The target is an acetyltransferase domain protein from Mycobacterium.

Target sequence: MAAGPNRLLPAPTAPQYPLDPYLGVLNGVPMSYWELYRADLDPLAQYYAARDHDAGVHLLLGPAECRGQRLAVDLLRAVCTWQLDADPRATRVVAEPDVDNTRSVRAFERAGFRRITDLDLPDKRAALMVRER

Starting nanobody, numbered sequentially along the chain: QVQLQESGGGLVQAGGSLRLSCAASGNISSDAVMGWYRQAPGKERELVAGITSNGRAYYADSVKGRFTISRDNAKNTVYLQMNSLKPEDTAVYYCAVRLGRSYYSRGSGIYWGQGTQVTVSS

All structures here are computed, as is every judgment that a change strengthens, weakens or preserves binding; nothing is measured.

There is reason to expect that p.Asp31Phe with p.Leu99Glu makes binding weaker than in the starting design. In CDR1, Phe31 still lies against the target's Pro43 and Tyr47 but cannot make aspartate's hydrogen bond to Tyr47. In CDR3, Glu99 gives up a marginal contact with Pro43. The pose shifts too, so neither replacement can be singled out, and the starting design remains the incumbent.

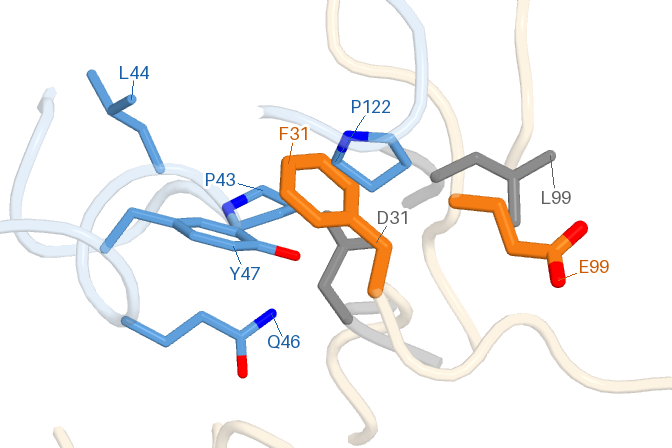
Close-up of p.Asp31Phe and p.Leu99Glu near target Pro43, Gln46 and Tyr47, with old side chains gray, new ones orange and target residues blue. Dashes in these pictures mark polar contacts in a single prediction; the text counts only contacts that most of the models share.

The binder is modified through p.Asn54Leu, and its predicted affinity holds about steady. Asn54 in CDR2 only grazes the target's Gln46, whereas leucine rests against it. A little extra packing on a polar side chain apparently buys nothing, and the incumbent stays.

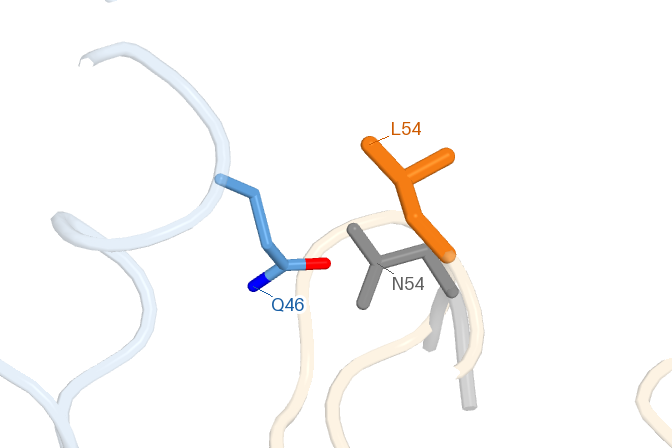
Close-up of p.Asn54Leu with target Gln46.

Predicted change in binding for p.Tyr103Leu with p.Arg106Pro: an increase. Tyr103 in CDR3 contacts the target's Pro122, but Leu103 sits elsewhere, against Tyr17, Pro21 and Glu35, with a backbone hydrogen bond to Glu35. The binder's Arg101 loses its salt bridge to that glutamate and settles against Pro43 and Leu44. Position 106 makes no lasting contact either way, though proline may restrain the loop. Both replacements carry forward.

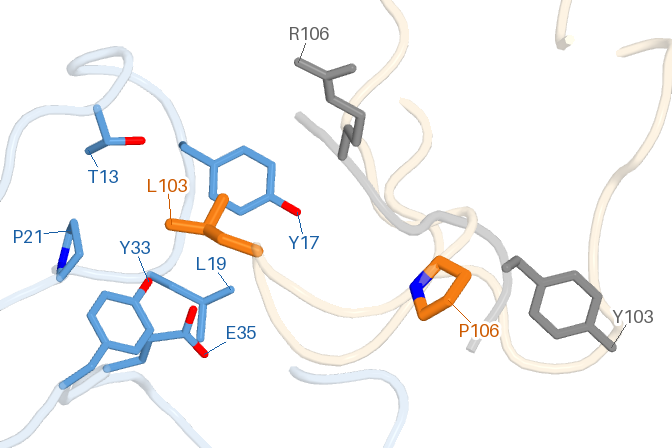
Close-up of p.Tyr103Leu and p.Arg106Pro with target Tyr17, Pro21 and Glu35, the old binder laid onto the new pose.

We can expect p.Arg56Phe with p.Arg101Ala to make binding much weaker. In the incumbent, Arg56 in CDR2 forms a salt bridge with the target's Asp52, while Arg101 pairs with Glu96 and Asp123. Neither new side chain can complement those acids. The variant has no reliable pose, so the loss cannot be apportioned.

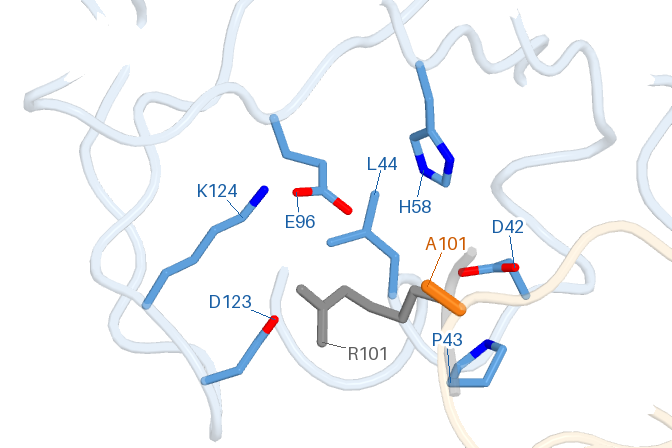
Close-up of p.Arg101Ala with target Glu96 and Asp123, the variant laid onto the earlier design's pose.

With p.Asp31Asn and p.Arg56Ser, predicted affinity falls sharply, again without a trustworthy pose. Asparagine keeps the shape of the aspartate that bonds to target Tyr47 but drops its charge. Serine is neutral and too short to stand in for arginine at target Asp52. Either could matter.

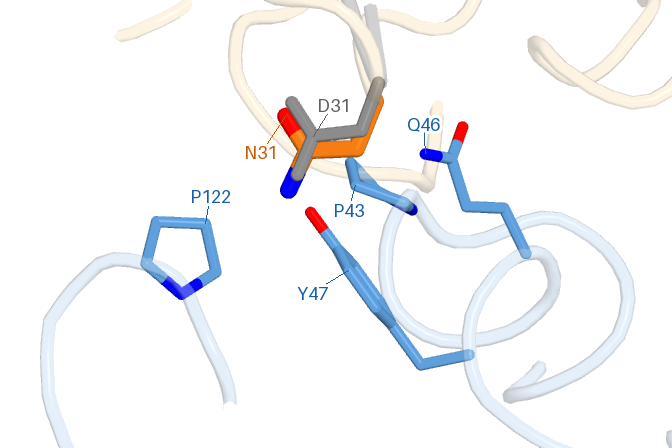
Close-up of p.Asp31Asn with target Pro43, Gln46 and Tyr47, the variant laid onto the earlier design's pose.

Expected effect of p.Tyr58Leu on binding: essentially none. Tyr58 in CDR2 leans on the target's Leu41, and leucine keeps that contact while adding Asp40 and Asp52. The aromatic ring seems dispensable, but the wider contact brings no clear gain, and the replacement is not kept.

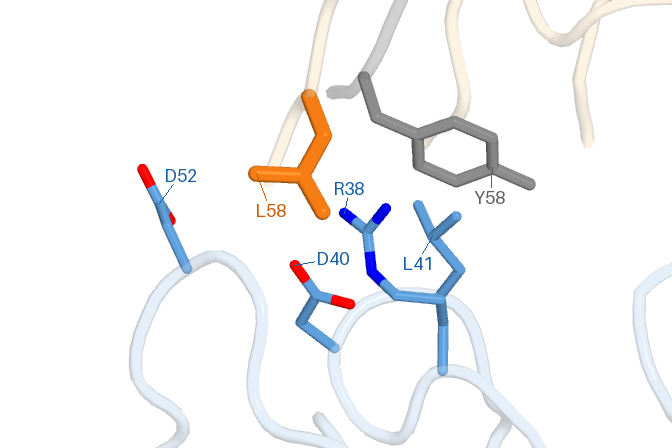
Close-up of p.Tyr58Leu with target Asp40, Leu41 and Asp52.

The models suggest that p.Asp31Glu with p.Leu103Asp makes binding weaker. The longer Glu31 reaches the target's Pro122 and loses the hydrogen bond to Tyr47. Asp103 retains the backbone bond to target Glu35 but leaves Tyr17 and Pro21 and puts a negative charge beside that glutamate. Repulsion and the lost bond are both plausible costs.

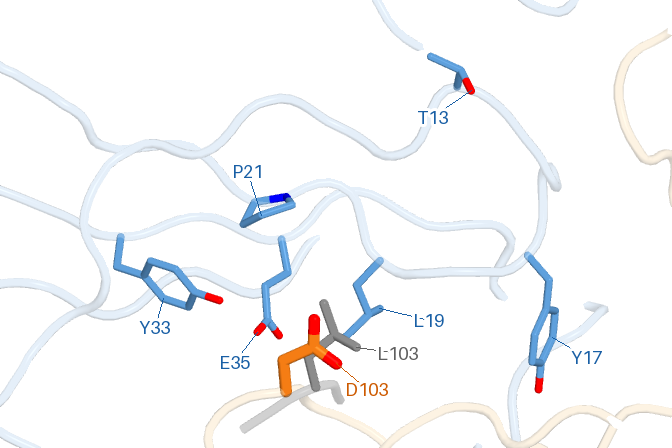
Close-up of p.Leu103Asp with target Leu19, Pro21 and Glu35.

The next variant carries p.Val33Thr and p.Leu103Thr, and its computed affinity falls. In CDR1, Thr33 keeps valine's contact with the target's Pro43 but not with Asp42. Thr103 hydrogen bonds to target Tyr33 and Glu35 while abandoning Tyr17 and Pro21. The new polar bonds apparently do not repay the packing lost at the two sites.

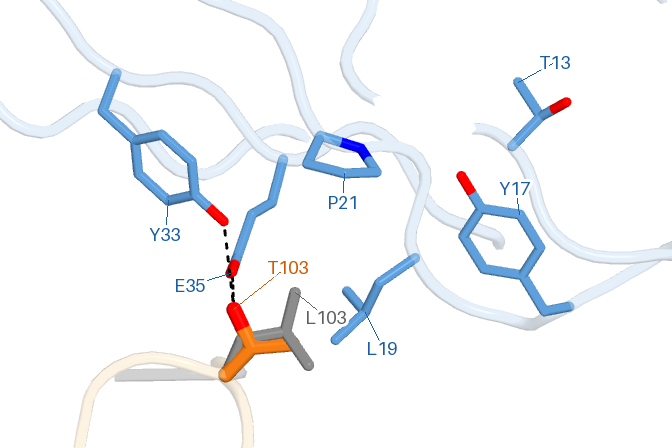
Close-up of p.Leu103Thr with target Tyr17, Pro21, Tyr33 and Glu35.

For p.Leu99Gln, the predicted change in binding is an increase. Leucine just brushes the target's Tyr17 and glutamine just brushes Pro43, so direct contacts do not explain it. The effect may be indirect: the binder's Leu103 gains target Leu19, Asp31 gains a backbone bond to Gln46, and framework Asp61 pairs with Arg89. This variant becomes the incumbent.

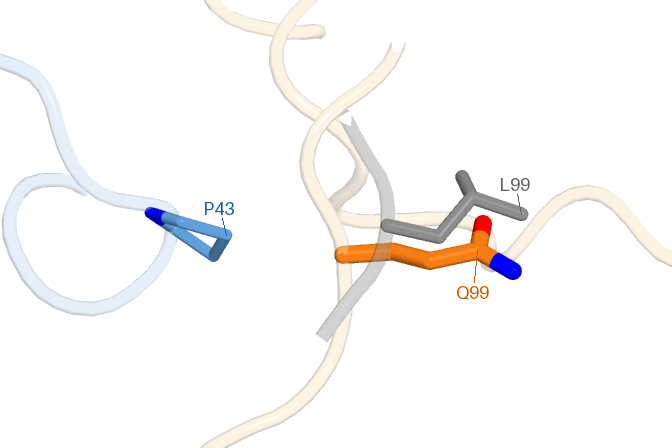
Close-up of p.Leu99Gln with target Pro43.

There is reason to expect that p.Asp31Tyr with p.Ile110Val makes binding far weaker. Tyr31 spreads over the target's Pro43, Tyr47 and Pro122 but lacks the hydrogen bond to Tyr47. In CDR3, the smaller Val110 touches Gln16 in place of Tyr17 and Pro18. Extra aromatic surface does not seem to offset these losses.

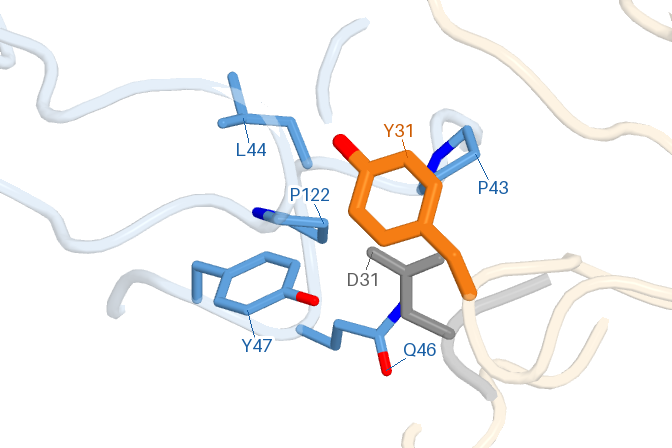
Close-up of p.Asp31Tyr with target Pro43, Tyr47 and Pro122.

When the binder is modified through p.Thr52Glu, its modelled affinity drops steeply. Thr52 in CDR2 sits against the target's Gln46, while glutamate contacts Pro43 in a different pose. A longer, negative side chain may be hard to accommodate near the target's acidic Asp40 and Asp42.

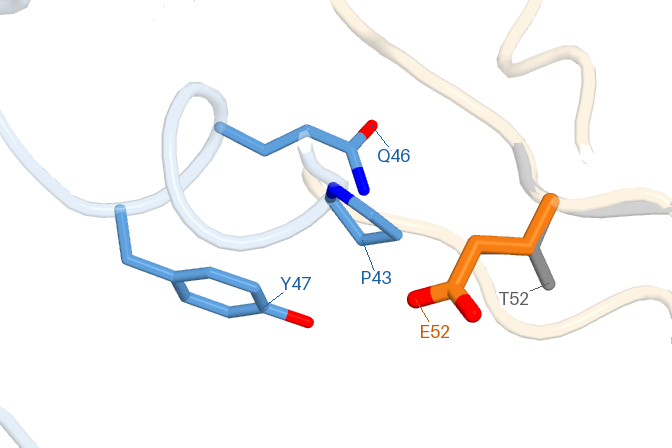
Close-up of p.Thr52Glu with target Pro43 and Gln46, the old binder laid onto the new pose.

Predicted change in binding for p.Asp31Gly with p.Val33Ile: a large decrease. Gly31 preserves the backbone bond to the target's Gln46 but has no side chain to offer Tyr47. Ile33 adds target Leu41 to valine's contacts, while the binder's Arg56 loses its bond to the Asp40 backbone. The missing aspartate is a reasonable suspect, though not an isolated one.

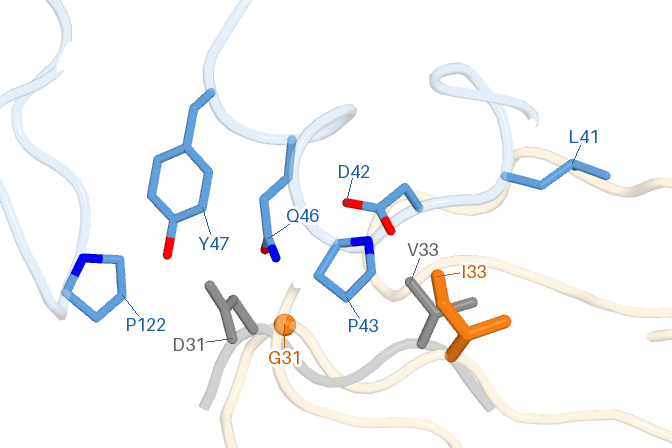
Close-up of p.Asp31Gly and p.Val33Ile with target Leu41, Pro43, Gln46 and Tyr47.

We can expect p.Gly50Ala with p.Tyr58Leu to make binding stronger. In CDR2, Ala50 lightly touches the target's Leu41, where glycine made no stable contact. Leu58 trades tyrosine's hydrogen bond to the Leu41 backbone for packing across Asp40, Leu41 and Asp52, and the binder's Val33 now reaches Leu41 too. Since p.Tyr58Leu alone was neutral in an earlier incumbent, alanine may help complete a nonpolar cluster here. Both replacements are kept.

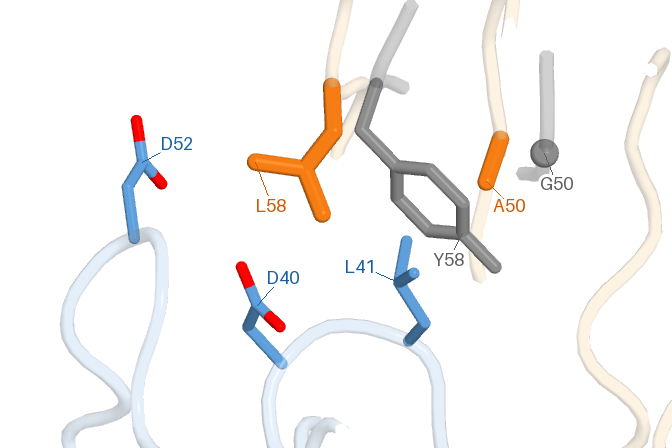
Close-up of p.Gly50Ala and p.Tyr58Leu with target Asp40, Leu41 and Asp52.

Introducing p.Val33Tyr and p.Ile110Tyr lowers predicted affinity greatly. The incumbent's Val33 fits against target Leu41, Asp42 and Pro43, and its Ile110 against Gln16 and Pro18. Tyrosine may be too bulky at one or both sites, but no dependable pose emerges to show which.

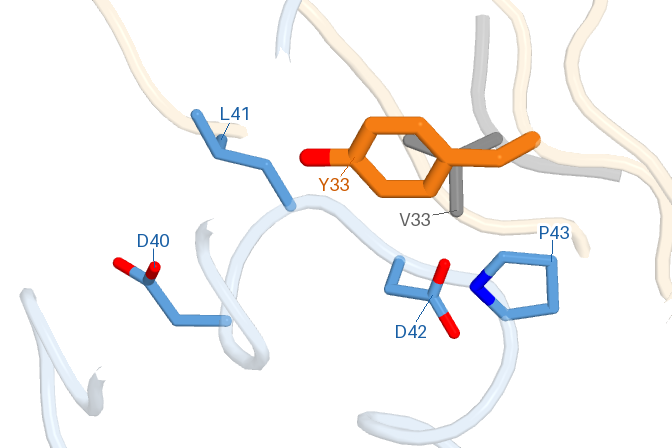
Close-up of p.Val33Tyr with target Leu41, Asp42 and Pro43.

The expected effect of p.Asp31Leu with p.Asn54Tyr is a large decrease in binding. Leucine cannot supply the side-chain hydrogen bond to target Tyr47, and tyrosine adds bulk where asparagine only skims Gln46. With no convincing pose for the variant, both explanations remain inferences.

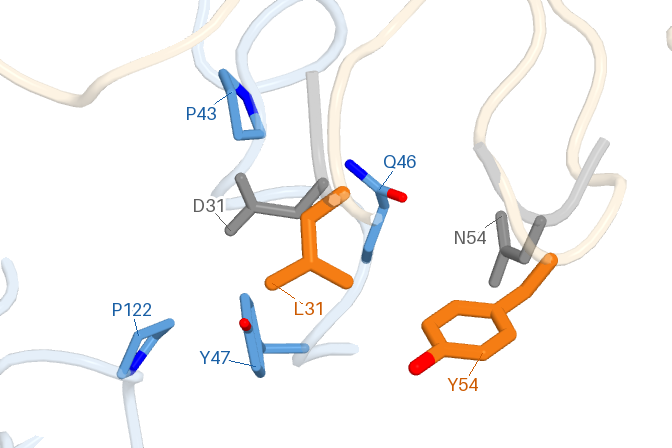
Close-up of p.Asp31Leu and p.Asn54Tyr with target Pro43, Gln46 and Tyr47.

The models suggest that p.Arg101Tyr with p.Tyr104Trp makes binding weaker. Tyr101 exchanges the salt bridge with target Asp123 for a hydrogen bond to Tyr47 and packing that includes Pro43 and Pro122. Trp104 keeps target Tyr33 and adds Leu60, but the binder's Ser102 loses its bond to Glu35. The added packing may not compensate for those polar partners.

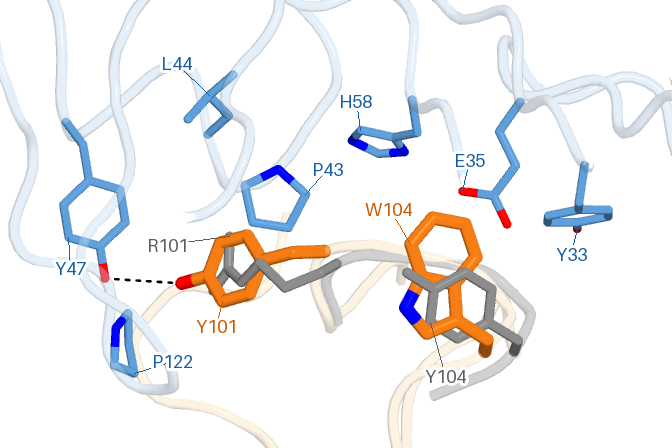
Close-up of p.Arg101Tyr and p.Tyr104Trp with target Tyr33, Pro43, Tyr47 and Pro122.

The binder is altered through p.Ser53Arg and p.Ile110Leu, and its computed affinity falls. Ser53 in CDR2 hydrogen bonds to the target's Gln46, whereas Arg53 makes only a backbone-mediated bond there. Leu110 holds Pro18 but lets go of Gln16. Each site loses a little, and either could account for the result.

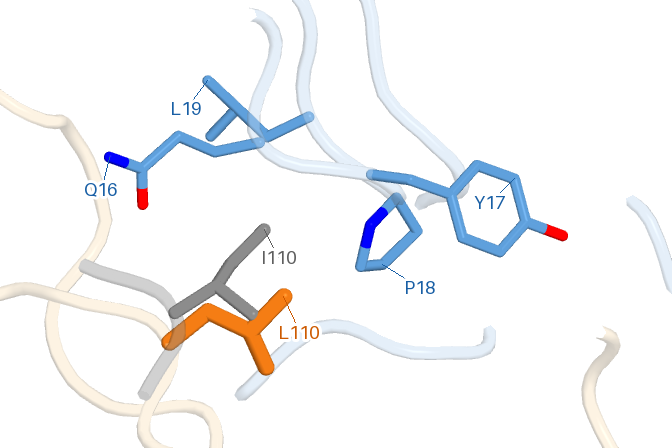
Close-up of p.Ile110Leu with target Gln16 and Pro18.

Predicted change in binding for p.Arg56Ser alone: a large decrease. Arginine bonds to the backbone of the target's Asp40 and forms a salt bridge with Asp52, while serine makes no persistent contact. This isolates position 56 and suggests that losing its long, positive side chain also hurt the earlier paired variants.

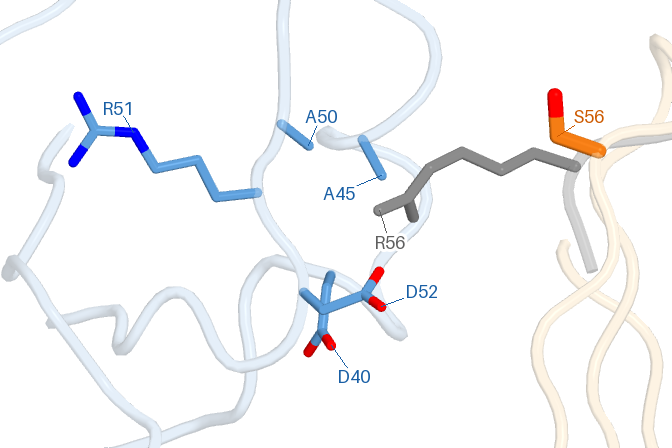
Close-up of p.Arg56Ser with target Asp40 and Asp52.

The best design overall combines p.Gly50Ala, p.Tyr58Leu, p.Leu99Gln, p.Tyr103Leu and p.Arg106Pro. It is predicted to bind far better than the starting nanobody, with moderate confidence in the modelled interface.

Final sequence: QVQLQESGGGLVQAGGSLRLSCAASGNISSDAVMGWYRQAPGKERELVAAITSNGRALYADSVKGRFTISRDNAKNTVYLQMNSLKPEDTAVYYCAVRQGRSLYSPGSGIYWGQGTQVTVSS

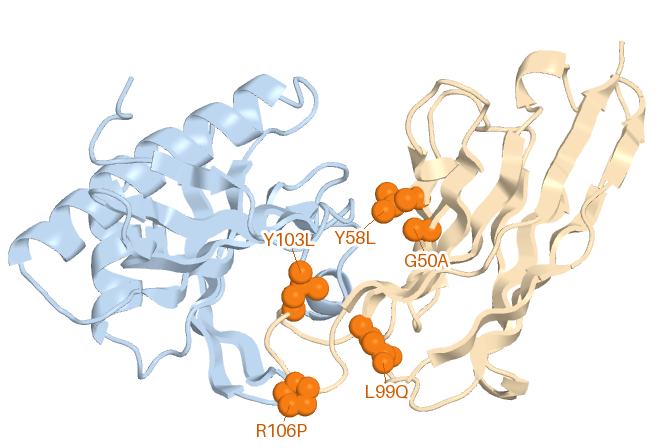
The whole final complex, with the target pale blue, the binder pale orange and side chains that differ from the start as orange spheres.

The predictions favor positive side chains facing this target's acids. The clearest case is the binder's Arg56 at Asp40 and Asp52. Arg98 pairs with target Asp42 and Arg101 with Asp123, although neither is tested alone. At the target's helix, they favor small polar residues: Asp31 for Tyr47, and Thr52 and Ser53 for Gln46. Every variant replacing Asp31 fares worse, but each also carries a second replacement.

Nonpolar contacts appear best served by modest aliphatic side chains. The binder's Val33, Leu47, Ala50 and Leu58 gather around target Leu41, and Ile110 meets Gln16 and Pro18. Leu103 covers target Leu19 and Pro21 while its backbone bonds to Glu35. Gln99 is favored over leucine despite hardly touching the target.

The predictions argue against removing Arg56 or putting glutamate at binder position 52. Less directly, they disfavor polar residues at 103 and aromatic bulk at 31, 33, 101 or 110. On this surface, added contact is not expected to pay when it costs a salt bridge or the hydrogen bond from Asp31 to target Tyr47.